The target was an F420H2-dependent reductase from Amycolatopsis, possibly a single domain of it.

Target sequence: MSTREEALLDLVGTRTFATLATLRRDGTPQLSTVVYQWDGGVLHVPTTADRAKARNLRRDPRVVAHVAGENGLAYAVLDGMAELSPVSEAPGDETGREMLARFGSFDPQPVDEDRYFRRMVDEQRLIIRLNPTRVYGLAPGELPVPD

Starting nanobody, numbered sequentially along the chain: QVQLVESGGGLVQAGGSLRLSCAVSGRSFNIFALGWFRQAPGKEREFVATITVIEGSTLYADSVKGRFTISRDTAKNMVFLQMNSLKIEDTALYYCAVIEVYNDPRGGLLTKTDYWGQGTQVTVSS

Predicted starting complex, target first:
């Protein structure tokens, strides 16, 4: 892995929001802002089964994520293929447990696991896993500040 | 960074209604949700309601579900709490807060609630 690629992936690992692009049936992009966890070289995005991004990726797994840096110039793009977890269908199922492990901190008070798992089912929660095949962009600090 | 100013508190009879407002100013790229919390005398601060920025998903404490509604006006950077069927137990200092989220290298996401308003008093009388 090049020093440039390391810097781009470091950017991904320090941010929490991305623009996610999925493909509509007619091939045009559908864009949305998502929250994510970067773990094990995979971008994990929580969603619900009724969202456009989930329906699009079920049909066509091609996906792109754009992650912006703090200064407005740096960014990383992840091209890849999506894998979708099963939709949570029973309290405490594998998807619900992964949601709790990765995103349980979203709850503003100590987690009641039974209530959490039921909510995952009620919301039809699933996790998008973007497996990057290509990383490119503009690494932090590559453009000098003019005098 | 982020400043929050609550308003709309006051004295109200049980069964009545109040609408709290929170003006949010400043910038953060890590804002996940906006929320209301409350603290009654001699008790710990407790969660009341949150609304997520991206999805607009709401979450309520059991004690207020069905009676309170959180909403926001994105164009005005305002967050609201509509409080109906007020009970004496709802008497508290109500705080608006920003919930920020960061990646945890060990898995999951870390939340921070570093930005709070000064609070607005709600007093429910019999």
């Amino acid at each position: 892995m090049s020093t440039r690629e390391e810097a781009l992936l470091d950017l991904v690992g320090t941010r929490t929001f991305a623009t996610l692009a999925t493909l509509r049936r007619d091939g045009t992009p559908q864009l949305s802002t998502v929250v994510y966890q970067w773990d094990g070289g995979v971008l994990h995005v929580p969603t619900t089964a009724d969202r456009a991004k989930a329906r699009n990726l079920r049909r066509d797994p091609r996906v792109v994520a754009h992650v912006a840096g703090e200064n407005g110039l740096a960014y990383a793009v992840l091209d890849g293929m999506a894998e979708l977890s099963p939709v949570s269908e029973a309290p405490g199922d594998e998807t619900g447990r992964e949601m709790l492990a990765r995103f349980g901190s979203f709850d503003p008070q100590p987690v009641d696991e039974d209530r959490y798992f039921r909510r995952m089912v009620d919301e039809q929660r699933l996790i998008i896993r973007l497996n990057p095949t290509r990383v490119y962009g503009l690494a932090p600090g590559e453009l000098p500040v003019p005098d | 960074q982020v400043q929050l100013v609550e308003s709309g508190g006051g004295l109200v009879q049980a069964g009545g209604s109040l609408r709290l407002s929170c003006a949010v100013s400043g910038r953060s790229f890590n804002i996940f949700a906006l929320g209301w919390f409350r603290q009654a005398p001699g008790k710990e601060r407790e969660f009341v309601a949150t609304i997520t920025v991206i999805e607009g998903s709401t979450l309520y404490a059991d004690s207020v579900k069905g009676r309170f509604t959180i909403s926001r006006d994105t164009a005005k950077n305002m967050v609201f709490l509509q409080m109906n069927s007020l009970k004496i137990e709802d008497t508290a200092l109500y705080y608006c807060a920003v919930i920020e989220v960061y990646n945890d290298p060990r898995g999951g996401l870390l939340t921070k609630t570093d930005y709070w308003g000064q609070g607005t008093q709600v007093t429910v009388s019999s």

All the structures and binding outcomes that follow were predicted by computer rather than measured.

## Position 55

We began in the binder's CDR2, with glutamate 55 to arginine. The glutamate formed a salt bridge with the target's Arg125. Predicted affinity after this substitution stood far below that of the incumbent, our starting design.

The variant could not be placed reliably on the target. Reversing the charge probably turned an attraction into a repulsion between arginines, and the glutamate stayed.

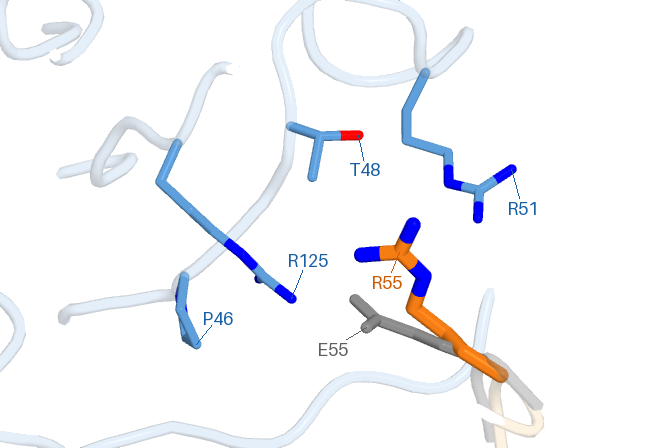
Glutamate 55 to arginine near the target's Arg51 and Arg125, with the old side chain gray, the new one orange and target residues blue. The close-ups each come from a single predicted structure, whose polar contacts are dashed; a bond that most other predictions lack is treated as absent in the text.

## Position 109

Next came leucine 109 to tyrosine, in CDR3. The leucine rested against the target's Gln37, Phe103 and Phe106. With tyrosine there, binding was presumably reduced.

The tyrosine reached the target's Thr16 and hydrogen-bonded to the backbone of Tyr36 and Gln37, but lost touch with Phe103. Some contacts appeared elsewhere, while the binder's Val101 and Asn103 each gave up a hydrogen bond. The larger ring may have nudged the loop out of place. Leucine was kept.

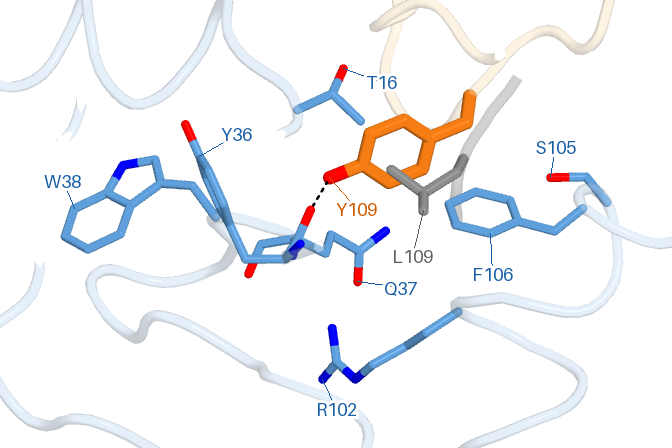
Leucine 109 to tyrosine, with the target's Thr16, Tyr36, Gln37 and Phe106.

## Position 109 again

The same leucine, lying against the target's Gln37, Phe103 and Phe106, was changed in another way: leucine 109 to proline. This variant might well have bound far less avidly than the incumbent.

No dependable complex emerged. Proline has a shorter reach, restricts the backbone and lacks an amide hydrogen, any of which could have upset the loop. It was set aside.

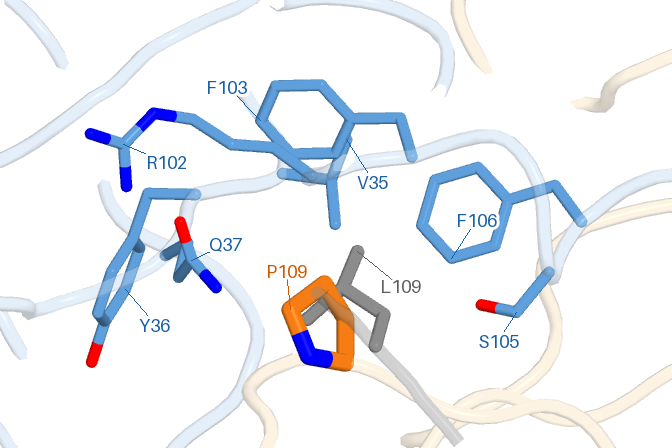
Leucine 109 to proline, with the target's Gln37, Phe103 and Phe106.

## Position 59

Back in CDR2, we came to leucine 59 to phenylalanine. The leucine touched the target's Pro108 and Arg119. Modelled binding improved over the incumbent.

The phenylalanine kept those partners and extended to the target's Phe106 and Asp107. A flat ring stacks well against proline and arginine, and probably covered this patch more fully. Elsewhere, the binder's Asn103 traded a hydrogen bond to the target's Trp38 for one to Gly13, and Val101 and Thr111 loosened some contacts. This variant became the incumbent.

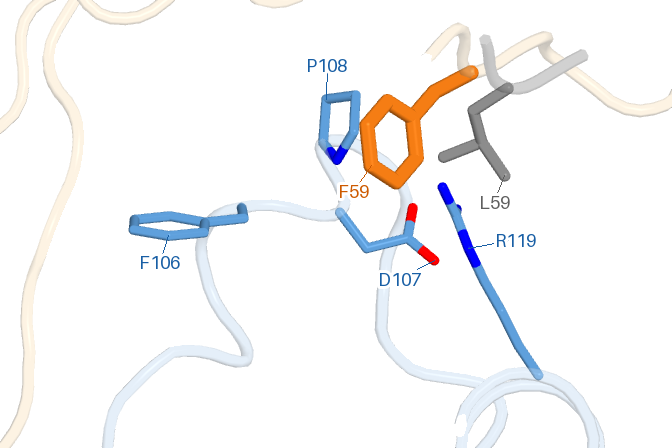
Leucine 59 to phenylalanine, with the target's Phe106, Asp107, Pro108 and Arg119.

## Positions 29 and 109

This variant combined phenylalanine 29 to tryptophan, in CDR1, with leucine 109 to arginine. The phenylalanine lay against the target's Arg15, Ala68, Gly69 and Glu70. The leucine, besides its usual packing, now made backbone hydrogen bonds with the target's Arg102 and Ser105. Under these substitutions, the interface was predicted to become much weaker.

The binder found no convincing position. A charge pushed against the target's phenylalanines was a plausible cause, but the bulkier tryptophan could also have been responsible. Neither was carried forward.

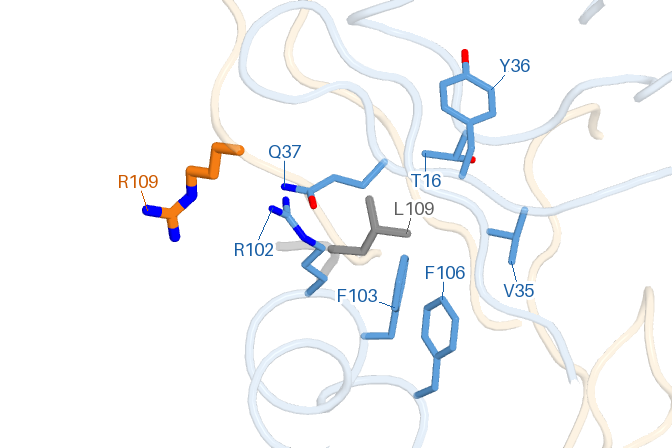
Leucine 109 to arginine, laid onto the earlier design's pose, with the target's Gln37, Phe103 and Phe106.

## Position 108

One step along CDR3 was glycine 108 to asparagine. The glycine only grazed the target's Gln37, Ala101 and Arg102. Computationally, the variant bound comparably to the incumbent.

The asparagine just brushed Gln37. The binder's Gly107 gained a backbone hydrogen bond to that residue, while Leu109 lost its bond to the target's Arg102, so the changes may have cancelled. The incumbent kept its glycine.

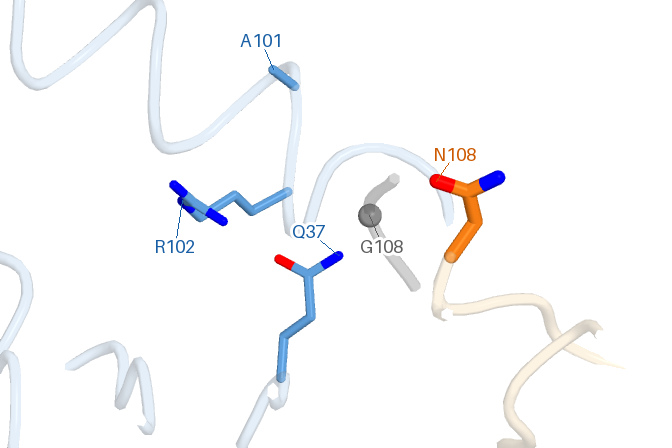
Glycine 108 to asparagine, with the target's Gln37, Ala101 and Arg102.

## Back to position 109

Then came leucine 109 to valine, where the leucine met the target's Gln37, Phe103 and Phe106 and bonded through its backbone to Arg102 and Ser105. Computed affinity stood below the incumbent's.

Valine retained all those partners, and the only loss was the hydrogen bond from the binder's Asn103 to the target's Gly13. The contacts therefore explained little, although a shorter side chain may have filled the space less snugly. Leucine stayed.

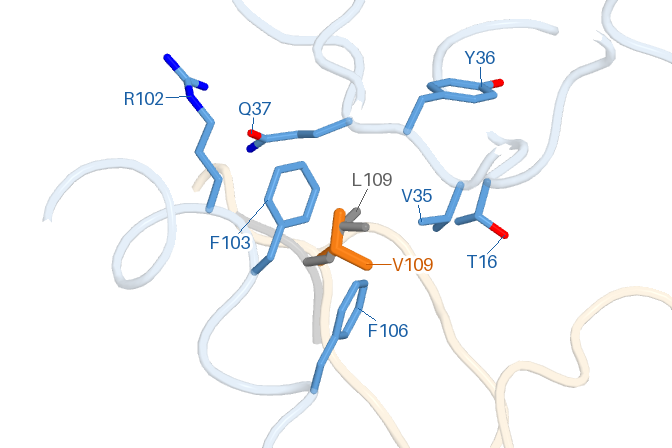
Leucine 109 to valine, with the target's Gln37, Arg102, Phe103 and Phe106.

## An isomer at position 109

Leucine 109 to isoleucine changed the shape, but not the size, of the side chain lying against the target's Gln37, Phe103 and Phe106. With it applied, binding was presumably reduced.

Isoleucine lost contact with Phe103, along with the backbone hydrogen bond to the target's Arg102. Like valine, it branches next to the backbone. Taken together, the variants here suggested that the site needed leucine's particular shape as well as its hydrophobicity, and leucine was retained.

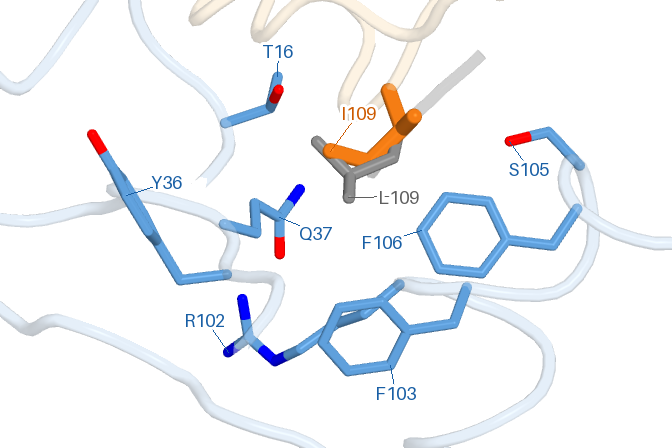
Leucine 109 to isoleucine, with the target's Gln37, Arg102, Phe103 and Phe106.

## Positions 55 and 101

Here glutamate 55 to aspartate was paired with valine 101 to glutamine, in CDR3. In the incumbent, the glutamate formed salt bridges with the target's Arg51 and Arg125, and the valine nestled against Thr16, Phe17 and Phe106. The variant might well have bound much less avidly.

Its placement was too uncertain to interpret. Aspartate may have been too short to reach the arginines, or glutamine too long and polar for an aromatic patch. The effects could not be separated, and both substitutions were dropped.

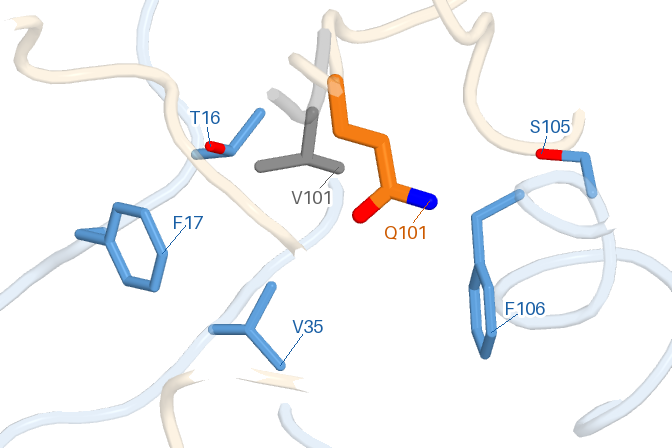
Valine 101 to glutamine, with the target's Thr16, Phe17 and Phe106.

## Position 101

Valine 101 to isoleucine added a single carbon to the residue sitting among the target's Thr16, Phe17 and Phe106. Predicted binding deteriorated sharply against the incumbent.

Isoleucine still touched both phenylalanines but no longer Thr16. The binder's Asn103 lost its hydrogen bond to the target's Gly13, and Leu109 lost its bond to Arg102. That suggested a tight site where extra bulk shifted the rest of CDR3. Valine remained.

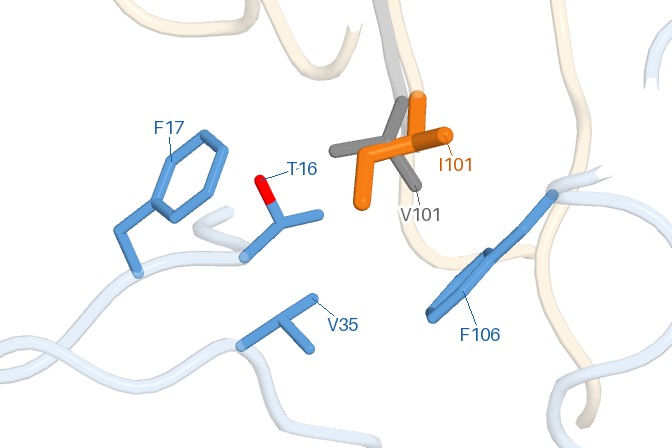
Valine 101 to isoleucine, with the target's Thr16, Phe17 and Phe106.

## Position 32

In CDR1, we turned to phenylalanine 32 to tyrosine. The original ring leaned on the target's Phe106. Under this substitution, the interface was expected to become weaker.

Tyrosine kept that contact, and the binder's Thr111 even gained contacts with the target's Ser105 and Phe106, so the contacts did not account for the decline. Perhaps the hydroxyl was poorly accommodated in hydrophobic surroundings. The incumbent stood.

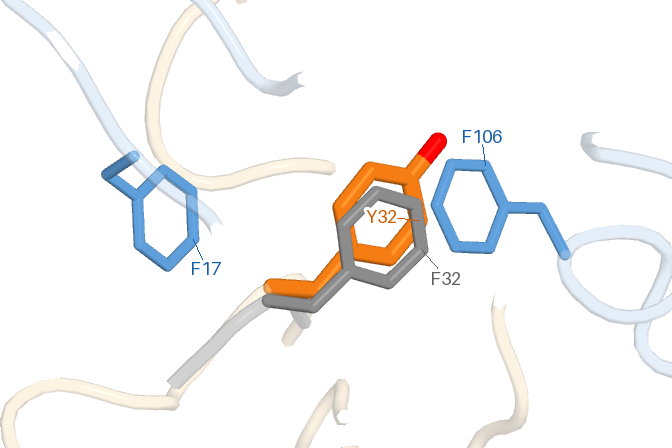
Phenylalanine 32 to tyrosine, with the target's Phe17 and Phe106.

## Position 103

Next was asparagine 103 to aspartate, in CDR3. The asparagine hydrogen-bonded to the backbone of the target's Gly13 and Arg15. Computationally, this variant bound very unfavorably compared with the incumbent.

No trustworthy binding mode was found. Asparagine's amide can donate hydrogen bonds to backbone carbonyls, whereas aspartate's carboxylate cannot and would tend to repel them. That was the likely problem, and asparagine was kept.

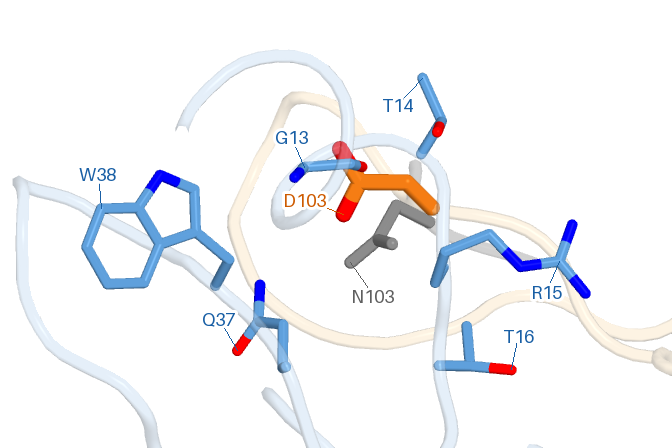
Asparagine 103 to aspartate, laid onto the earlier design's pose, with the target's Gly13, Arg15 and Trp38.

## Position 29

Phenylalanine 29 to aspartate replaced the CDR1 ring that lay along the target's Arg15, Ala68, Gly69 and Glu70. Predicted affinity after this substitution stood above the incumbent's.

The aspartate gave up that packing and formed a salt bridge with Arg15. The charge pair apparently mattered more than both the ring's contacts and the hydrogen bonds that the binder's Asn103 lost to the target's Gly13 and Arg15. This became the new incumbent.

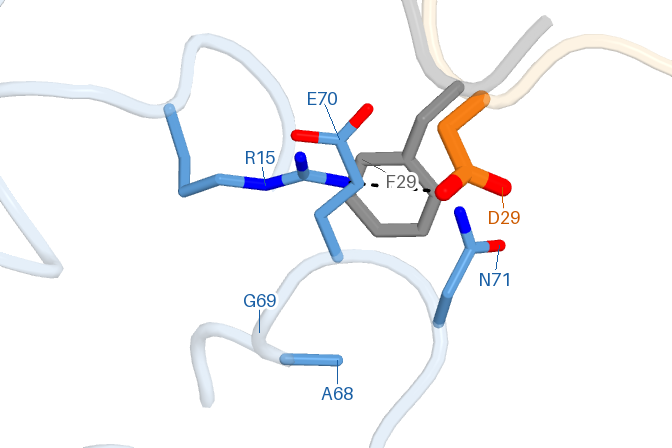
Phenylalanine 29 to aspartate, with the target's Arg15, Ala68, Gly69 and Glu70.

## Positions 31 and 32

Staying in CDR1, isoleucine 31 to methionine came together with phenylalanine 32 to leucine. The isoleucine skimmed the target's Phe17, and the phenylalanine rested on Phe106. With both applied, binding was presumably enhanced.

Methionine likewise only skimmed Phe17, and leucine still met Phe106, so the contacts offered no explanation. More flexible side chains may have settled more comfortably, but neither substitution could be credited alone. Both passed into the incumbent.

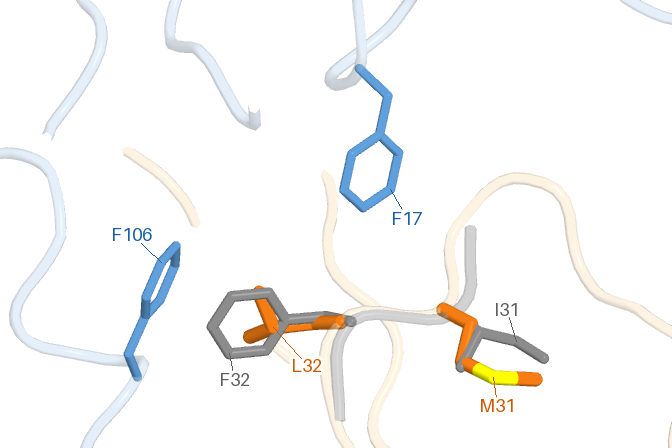
Isoleucine 31 to methionine and phenylalanine 32 to leucine, with the target's Phe17 and Phe106.

## Position 59 again

We then came to phenylalanine 59 to serine. The ring covered the target's Phe106, Asp107, Pro108 and Arg119. This variant might well have bound far less avidly than the incumbent.

Serine made only glancing contact with Asp107 and Arg119. Among other rearrangements, the binder's Thr58 and Asp62 lost backbone hydrogen bonds to the target's Arg119 and Gln109, respectively, and Asp62 came near the like-charged Asp112 of the target. The ranking of phenylalanine over leucine, and its wide lead over serine, suggested that this patch rewarded a broad nonpolar surface. Phenylalanine stayed.

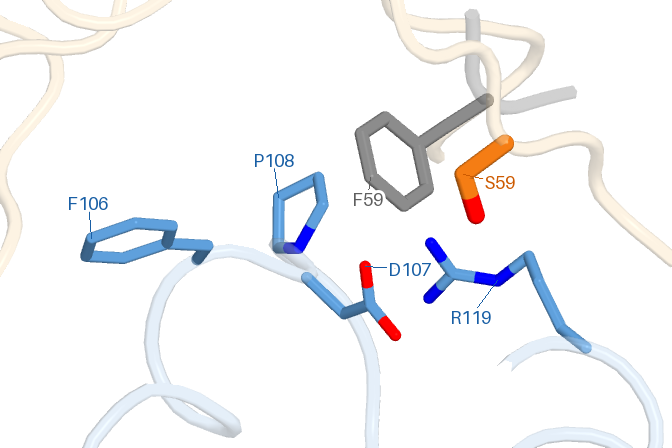
Phenylalanine 59 to serine, with the target's Phe106, Asp107, Pro108 and Arg119.

## The resulting design

The best design carried leucine 59 to phenylalanine, phenylalanine 29 to aspartate, isoleucine 31 to methionine and phenylalanine 32 to leucine. It was predicted to bind far better than the starting nanobody, with a confidently modelled interface.

Final sequence: QVQLVESGGGLVQAGGSLRLSCAVSGRSDNMLALGWFRQAPGKEREFVATITVIEGSTFYADSVKGRFTISRDTAKNMVFLQMNSLKIEDTALYYCAVIEVYNDPRGGLLTKTDYWGQGTQVTVSS

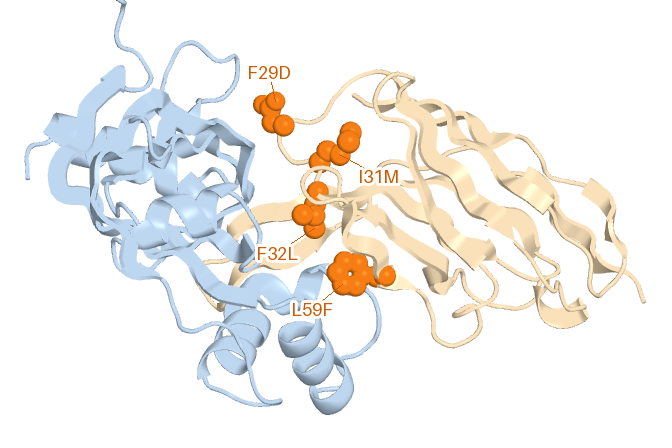
The whole final complex, with the target pale blue, the binder pale orange and the side chains that differ from the start as orange spheres.

So what did this target want? The predictions favored closely fitted nonpolar side chains on its Phe17, Phe103, Phe106 and Pro108. On the binder, that meant an aromatic ring at 59, valine at 101, leucine at 109, and leucine at 32 when paired with methionine at 31. The binder's Phe47 and Ile54 added packing but were never varied.

Around that core, the predictions favored acids facing the target's arginines: the binder's Asp29 with Arg15, Glu55 with Arg125, and the untested Asp62 with Arg115. They also favored a neutral hydrogen-bond donor at binder position 103, facing the target's backbone.

They argued against a positive charge at binder position 55, a negative one at 103, a small polar residue at 59 and tyrosine at 32. At 101 and 109, even conservative changes of size or branching lowered predicted binding.